The target was ferrous iron transport protein A from Dubosiella newyorkensis.

Target sequence: MPLSFCKVDVVYPIEKITGKDSMRTHLRNLGIVEGESIVIKNAIQKNLIVEIKGIRIALDATLAQRIMVGKEIQ

Starting nanobody, numbered sequentially along the chain: QLQLVESGGGLVQAGGSLRLSCTASGSTDDMGWFRQGPGKEREFVAYIDVASGSTYYADSVKGRFTISRDNAKNTLYLQMNSLKSEDTAVYYCAANESGRLVNPVWGKGTRVTVSS

A model of the two together, with the target as the first chain:
Amino acid sequence: MPLSFCKVDVVYPIEKITGKDSMRTHLRNLGIVEGESIVIKNAIQKNLIVEIKGIRIALDATLAQRIMVGKEIQ
Amino acid sequence: QLQLVESGGGLVQAGGSLRLSCTASGSTDDMGWFRQGPGKEREFVAYIDVASGSTYYADSVKGRFTISRDNAKNTLYLQMNSLKSEDTAVYYCAANESGRLVNPVWGKGTRVTVSS
Repeated sequence: MPLSFCKVDVVYPIEKITGKDSMRTHLRNLGIVEGESIVIKNAIQKNLIVEIKGIRIALDATLAQRIMVGKEIQ
Repeated sequence: QLQLVESGGGLVQAGGSLRLSCTASGSTDDMGWFRQGPGKEREFVAYIDVASGSTYYADSVKGRFTISRDNAKNTLYLQMNSLKSEDTAVYYCAANESGRLVNPVWGKGTRVTVSS
């Protein structure tokens, strides 16, 4: 499921990072990799504020659309 | 505000095909299909980024289902081929209004029943 359809304040596992190698490398440098958990905290204009390992990161739409998550973690 | 209307659901035999439609009343940035089977949680089926045309599918439907969009009609399609009994569900259209992320609008759903 794309991150942009996820619920706010719900924990999701990252299943797949799509796109080209440079974009995957950029997301990895932000700590966004397959197998990690991600939570959407807010949306401000065209950015998502996400939380990974307790650290908040702003993602623009181009980066956010690369992130596919699995079923929510209860 | 943004409204989504699904159509095309029905009863079909296993191995058959159906095409679902979803018409949006306004501009959208991304659109997708979800489904909810009996006694199950709603699950992701397919996604399309309206601007780029990039698509993504759940593993359970990859190779059998195709998402597409008619930009002129603001209409999303789901072509479902090689249908199986586990595809029985209410299928929901979802979209993010242009300029927004998260908080998608949902349609009322269209029922698909696959008989064995």

All structures, and all verdicts on whether a swap helped binding, were computed rather than measured.

The first mutant was N96I+V102I. In the starting binder, N96 hydrogen-bonded to the backbone of target S4, and V102 rested against target I40 and A43. Predicted binding improved, and this mutant became the template for further swaps. I96 gave up the hydrogen bond and lay against target S4 and F5, while I102 kept the valine's partners. Extra nonpolar contact probably helped, though neither swap was tested alone.

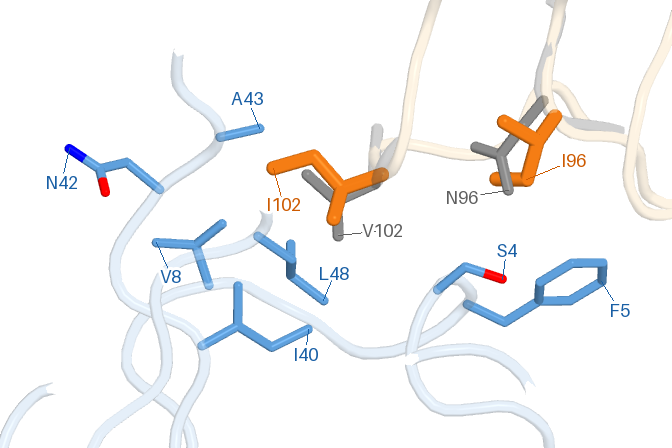
N96I+V102I, with old side chains in gray, new ones in orange, and target residues including S4, F5, I40 and A43 in blue. The close-ups each come from a single predicted structure, whose polar contacts are dashed; a bond that most other predictions lack is treated as absent in the text.

I102R replaced the isoleucine lying on target I40 and A43. Benchmarked against the template, it ranked lower for predicted binding. The arginine hydrogen-bonded to the backbone of target S4 and C6 and touched A43 and L48, but it left I40, and binder D30 lost its hydrogen bond to target S4. The new bonds apparently did not repay putting a charge on a hydrophobic patch.

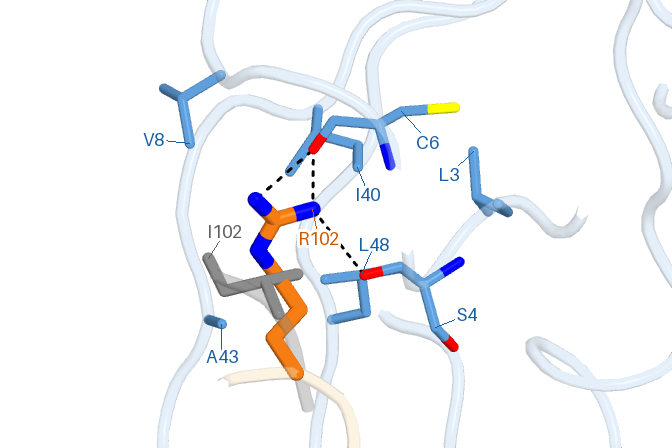
I102R among target S4, C6, I40, A43 and L48.

Y56T removed an aromatic ring that leaned on target T18 and M68. By the model's reckoning, the mutant was a weaker binder than the template. Threonine retained only the M68 contact, suggesting that it was too short to cover this surface.

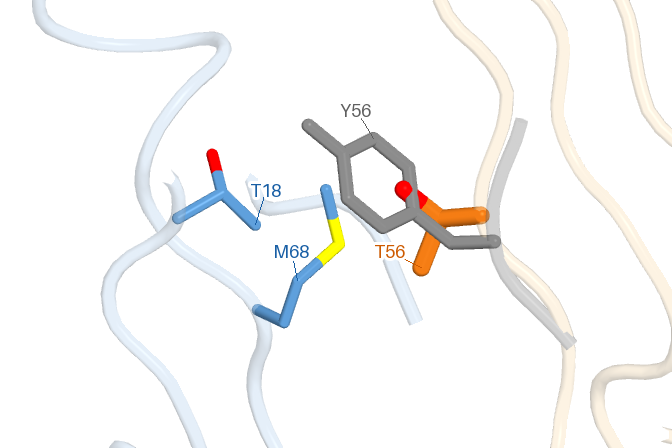
Y56T beside target T18 and M68.

L101W enlarged a leucine nestled against target K46, N47, L48 and A61. The mutant showed poorer computed binding. Tryptophan hydrogen-bonded to the backbone of target K46 and additionally reached S4, D60 and A64, but no longer touched N47. Next to it, binder I102 came off target I40, so the large ring may have made its contacts at a neighbor's expense.

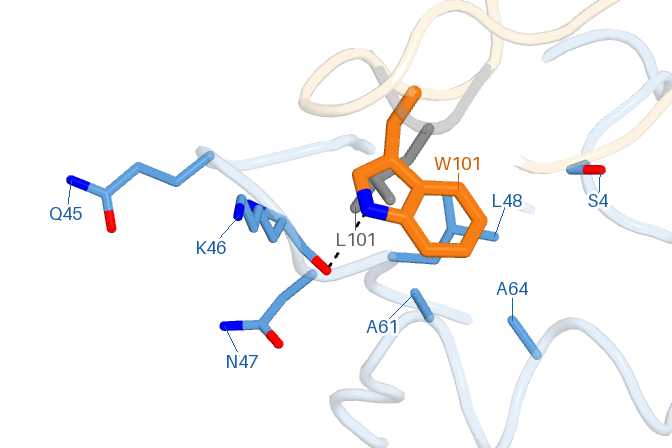
L101W with target S4, K46, N47, L48, A61 and A64.

A94K put a long, charged side chain where alanine had touched target F5. When introduced into the template, it impaired modelled binding. The lysine still touched F5 and hydrogen-bonded to its backbone, but binder P104 lost contact with that residue. Lysine probably crowded the nonpolar groups gathered around the phenylalanine.

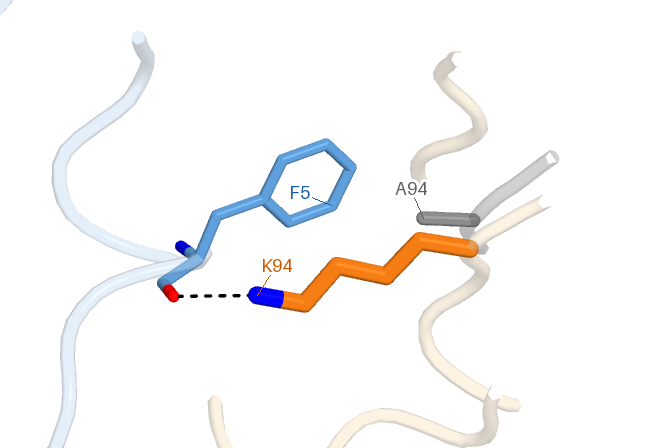
A94K next to target F5.

G32L added a side chain at a glycine that only grazed target F5. The prediction marked it as a likely setback. Leucine reached target P2 and F5, and binder L101 gained a backbone hydrogen bond to target S4. However, binder F34, F44 and D30 lost their links to target F5, P2 and S4, respectively. Filling this space seemed to displace existing contacts.

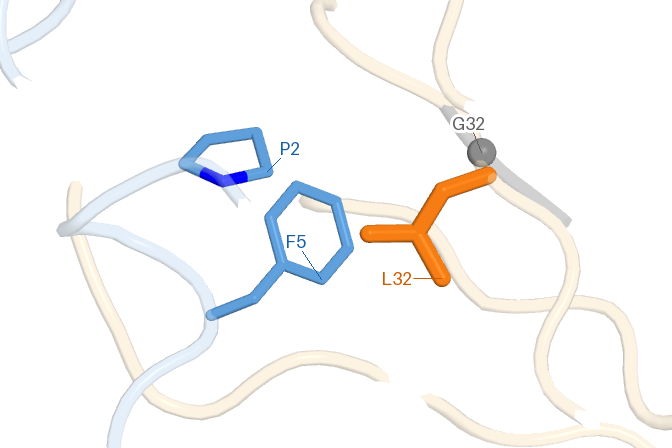
G32L near target P2 and F5.

Y56S+A94Y+I96Q changed the tyrosine on target T18 and M68, the alanine on target F5, and the isoleucine on target S4 and F5. Predicted binding worsened sharply. The mutant could not be placed reliably on the target, so its contacts offered no explanation. Crowding near F5 and loss of nonpolar surface were both plausible, but no single swap could be blamed.

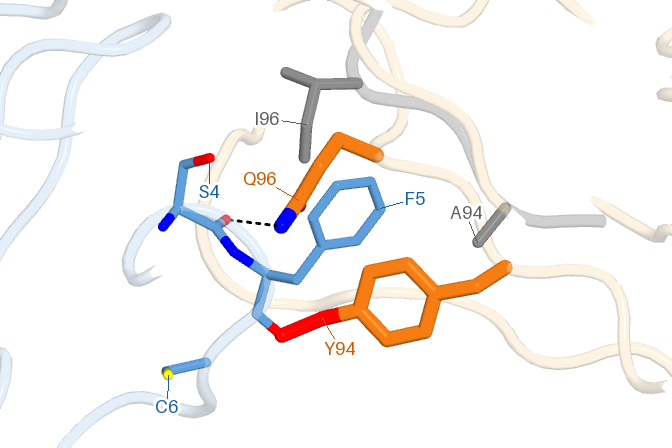
The A94Y and I96Q swaps with target S4, F5 and C6.

Y47L+P104L substituted leucines for a tyrosine touching target P2 and M68 and a proline touching target F5. Against the template, it ranked far lower for predicted binding. Its bound position was uncertain. Leucine preserved hydrophobic character, so the tyrosine's flat ring or the proline's rigidity may have mattered.

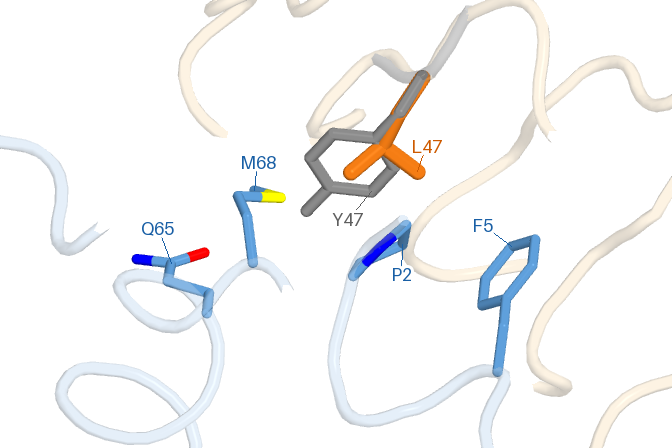
Y47L with target P2, F5, Q65 and M68, shown with the mutant laid onto the template's pose.

Y56L+L101V+I102L altered the tyrosine on target T18 and M68, the leucine on target K46, N47, L48 and A61, and the isoleucine on target I40 and A43. The model judged it a weaker binder than the template. V101 kept its partners and added a backbone hydrogen bond to target S4, and L102 added contact with target S4 and L48. L56, though, merely brushed target M1, and binder D30 lost its bond to S4. Losing the tyrosine was a plausible cause, in line with Y56T, although the other swaps may have contributed.

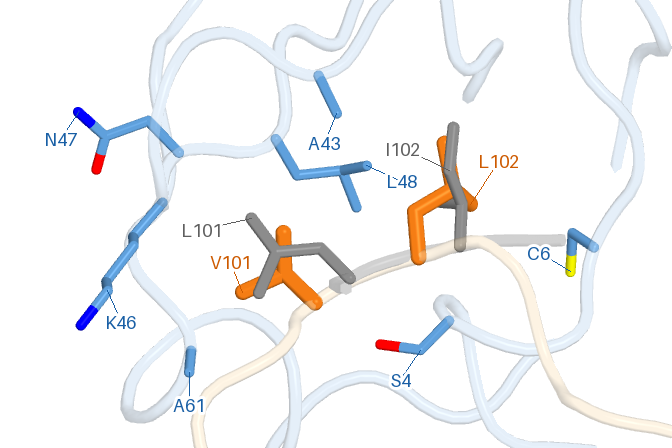
The L101V and I102L swaps among target S4, A43, K46, N47, L48 and A61.

I96K placed a charge where isoleucine met target S4 and F5. The mutant showed poorer predicted binding. Lysine stayed on F5 and hydrogen-bonded to the S4 backbone, as the original asparagine had, while binder I102 shifted from target I40 to V8. The cost of shielding a charge from water beside F5 may have outweighed the bond.

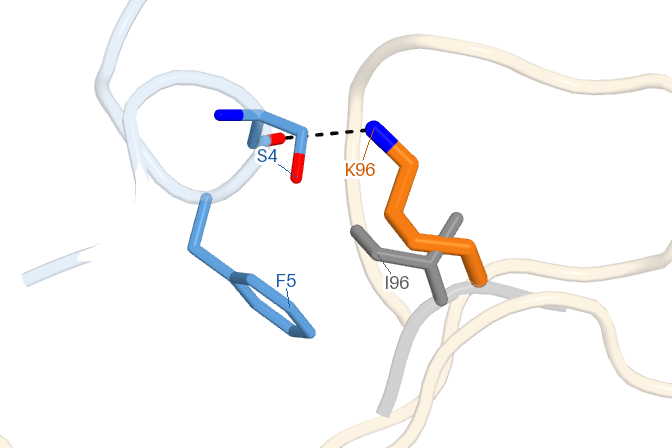
I96K beside target S4 and F5.

D30E+I96F+I102V changed the aspartate that bonded to target S4 and touched F5, along with the isoleucines on target S4 and F5 and on target I40 and A43. Together, the swaps impaired computed binding. E30 kept the hydrogen bond but left F5, F96 kept the same partners, and V102 held only A43. Thinner hydrophobic contact was a possible reason, but the individual effects could not be separated.

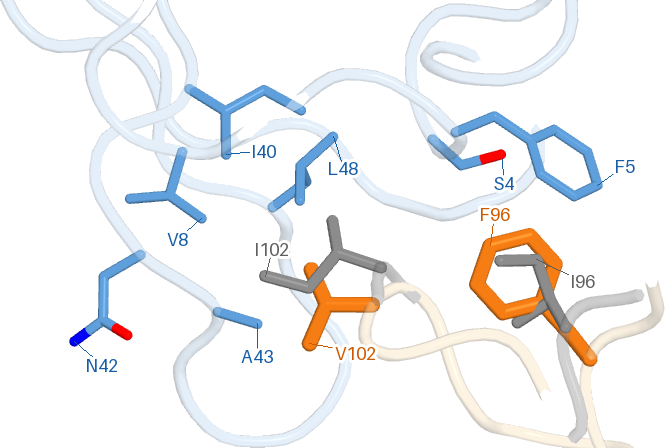
The I96F and I102V swaps with target S4, F5, I40 and A43.

D30L+Y47L+I96W replaced the aspartate bonded to target S4, the tyrosine on target P2 and M68, and the isoleucine on target S4 and F5. It was predicted to be a major setback. No trustworthy bound arrangement emerged, leaving the cause unclear. Its sharing Y47L with another mutant that fared as badly cast suspicion on that swap without isolating it.

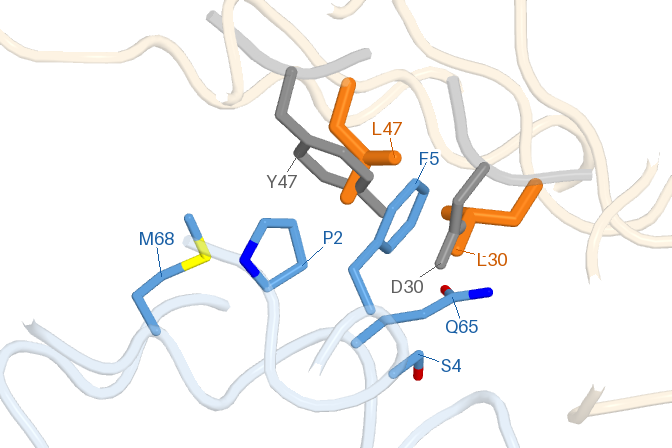
The D30L and Y47L swaps with target P2, S4, F5, Q65 and M68.

A94V+N103L changed the alanine on target F5 and an asparagine that skimmed target S4. Modelled binding worsened, leaving N96I+V102I as the template. V94 still touched F5, and L103 found no lasting partner. Binder D30 lost its bond to target S4, and binder I102 slipped off target I40. As with A94K, added bulk at position 94 may have disturbed the fit, though N103L could also have been responsible.

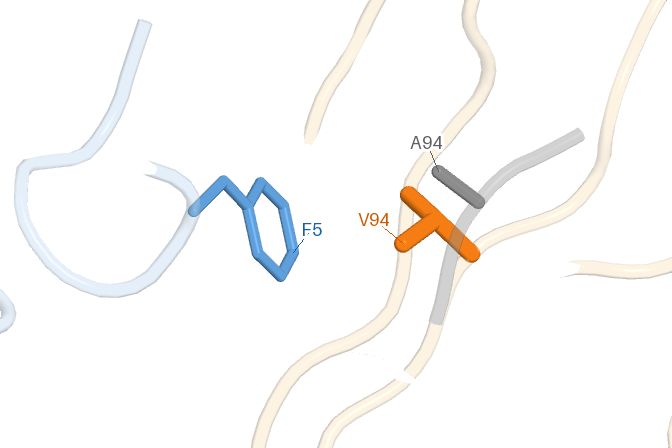
The A94V swap next to target F5.

D49N neutralized an aspartate that made only glancing contact with target Q65. Benchmarked against the template, it ranked far higher for predicted binding and was carried forward. N49 hydrogen-bonded to Q65, and binder Y56 gained a hydrogen bond to target E15. Asparagine is about the size of aspartate but can donate hydrogen bonds and is less costly to bury, which probably suited this spot.

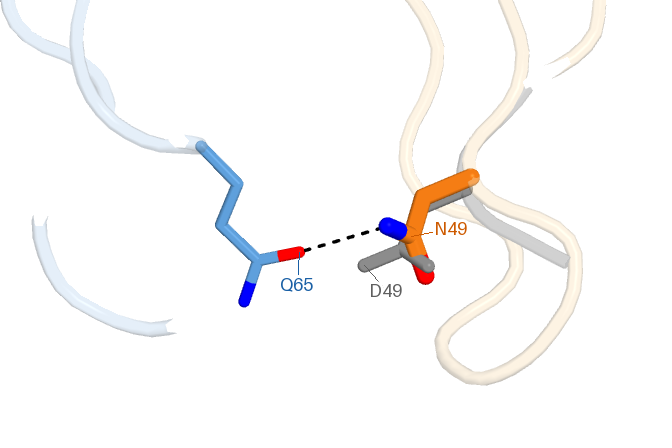
D49N beside target Q65.

N103D, made on the template now carrying D49N, added a charge to the asparagine at the fringe of target S4. By the model's reckoning, it bound about as well as the template, and it was not kept. The aspartate hardly touched S4 either, consistent with a side chain that contributed little directly.

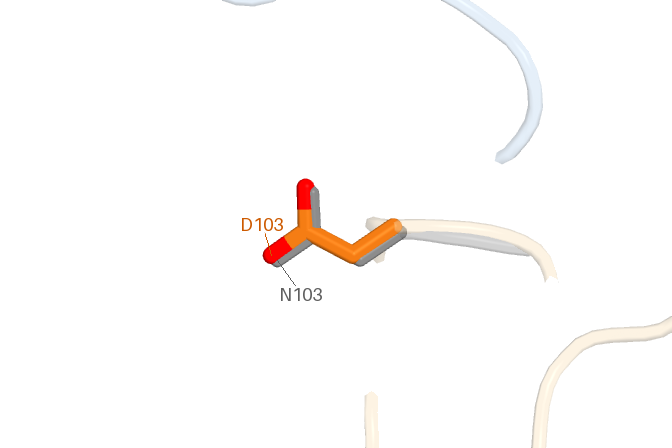
N103D, with no target residue near enough to be drawn.

D30E+S52D+N103G changed the aspartate on target S4 and F5, a serine with no persistent target contact, and the asparagine near target S4. The mutant showed better predicted binding and became the template. D52 formed a salt bridge with target R66, E30 kept the S4 bond and touched target Q65 in place of F5, and G103 remained peripheral. Binder Y47 also gained target F5, and binder I102 gained target S4 and L48. The salt bridge was an appealing explanation, but glutamate's reach or glycine's flexibility could have helped as well.

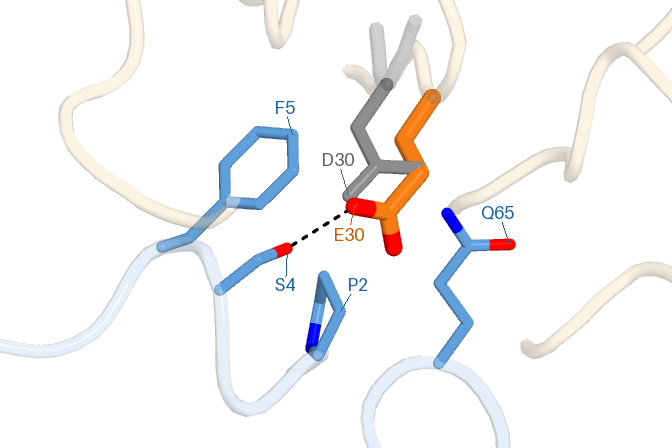
The D30E swap with target P2, S4, F5 and Q65.

E30R+Y56D+P104E altered the glutamate on target S4 and Q65, the tyrosine on target E15, K16 and M68, and the proline on target F5. Introduced into the template, these swaps severely impaired predicted binding. R30 still bonded to S4, E104 still touched F5, and binder L101 gained a backbone bond to S4. D56, however, traded the tyrosine's contacts for a bond to the backbone of target M1. Binder D52 lost its salt bridge, and binder A94 left F5. The missing ring and a charge against F5 were both likely costs, though their shares were unknown.

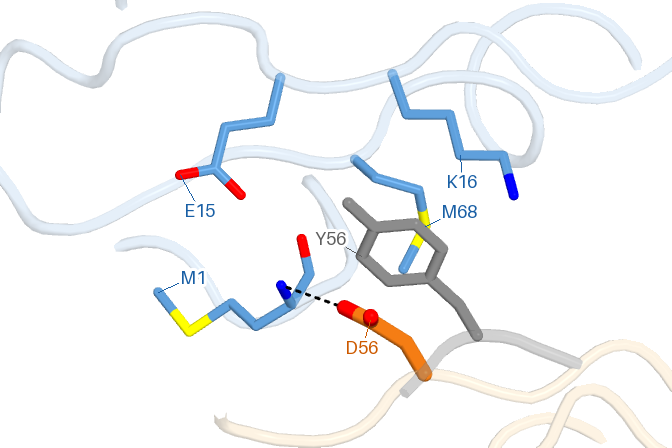
The Y56D swap with target M1, E15, K16 and M68.

The best design overall was D30E+D49N+S52D+N96I+V102I+N103G. It ranked far above the starting nanobody for predicted binding, and its interface was modelled with confidence.

Final sequence: QLQLVESGGGLVQAGGSLRLSCTASGSTDEMGWFRQGPGKEREFVAYINVADGSTYYADSVKGRFTISRDNAKNTLYLQMNSLKSEDTAVYYCAAIESGRLIGPVWGKGTRVTVSS

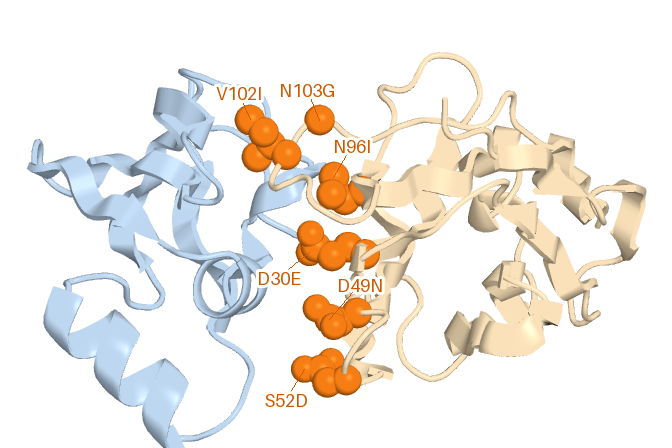
The whole final complex, with the target in pale blue, the binder in pale orange, and side chains that differ from the start as orange spheres.

Overall, the predictions favored a close-fitting, largely nonpolar surface around target F5, supplied by binder F34, Y47, A94, I96 and P104, with binder F44 covering target M1 and P2. They also favored medium-sized aliphatic side chains on a second patch: binder L101 against target K46, N47, L48 and A61, and binder I102 against target I40, A43 and L48.

Among the polar contacts, the clearest preference was for neutral asparagine at binder position 49, facing target Q65. Tyrosine was favored at binder position 56, where it spanned target E15, K16 and M68. Acidic side chains at binder positions 30 and 52 paired with target S4 and R66, although their benefit was seen only together with N103G.

The predictions argued against added bulk at binder positions 32, 94 and 101, positive charge at 94, 96 and 102, and smaller side chains at 56. Replacing binder Y47 or P104 also looked risky, on evidence from combined swaps only. New hydrogen bonds did not rescue the single swaps that disturbed hydrophobic packing on target F5 or I40.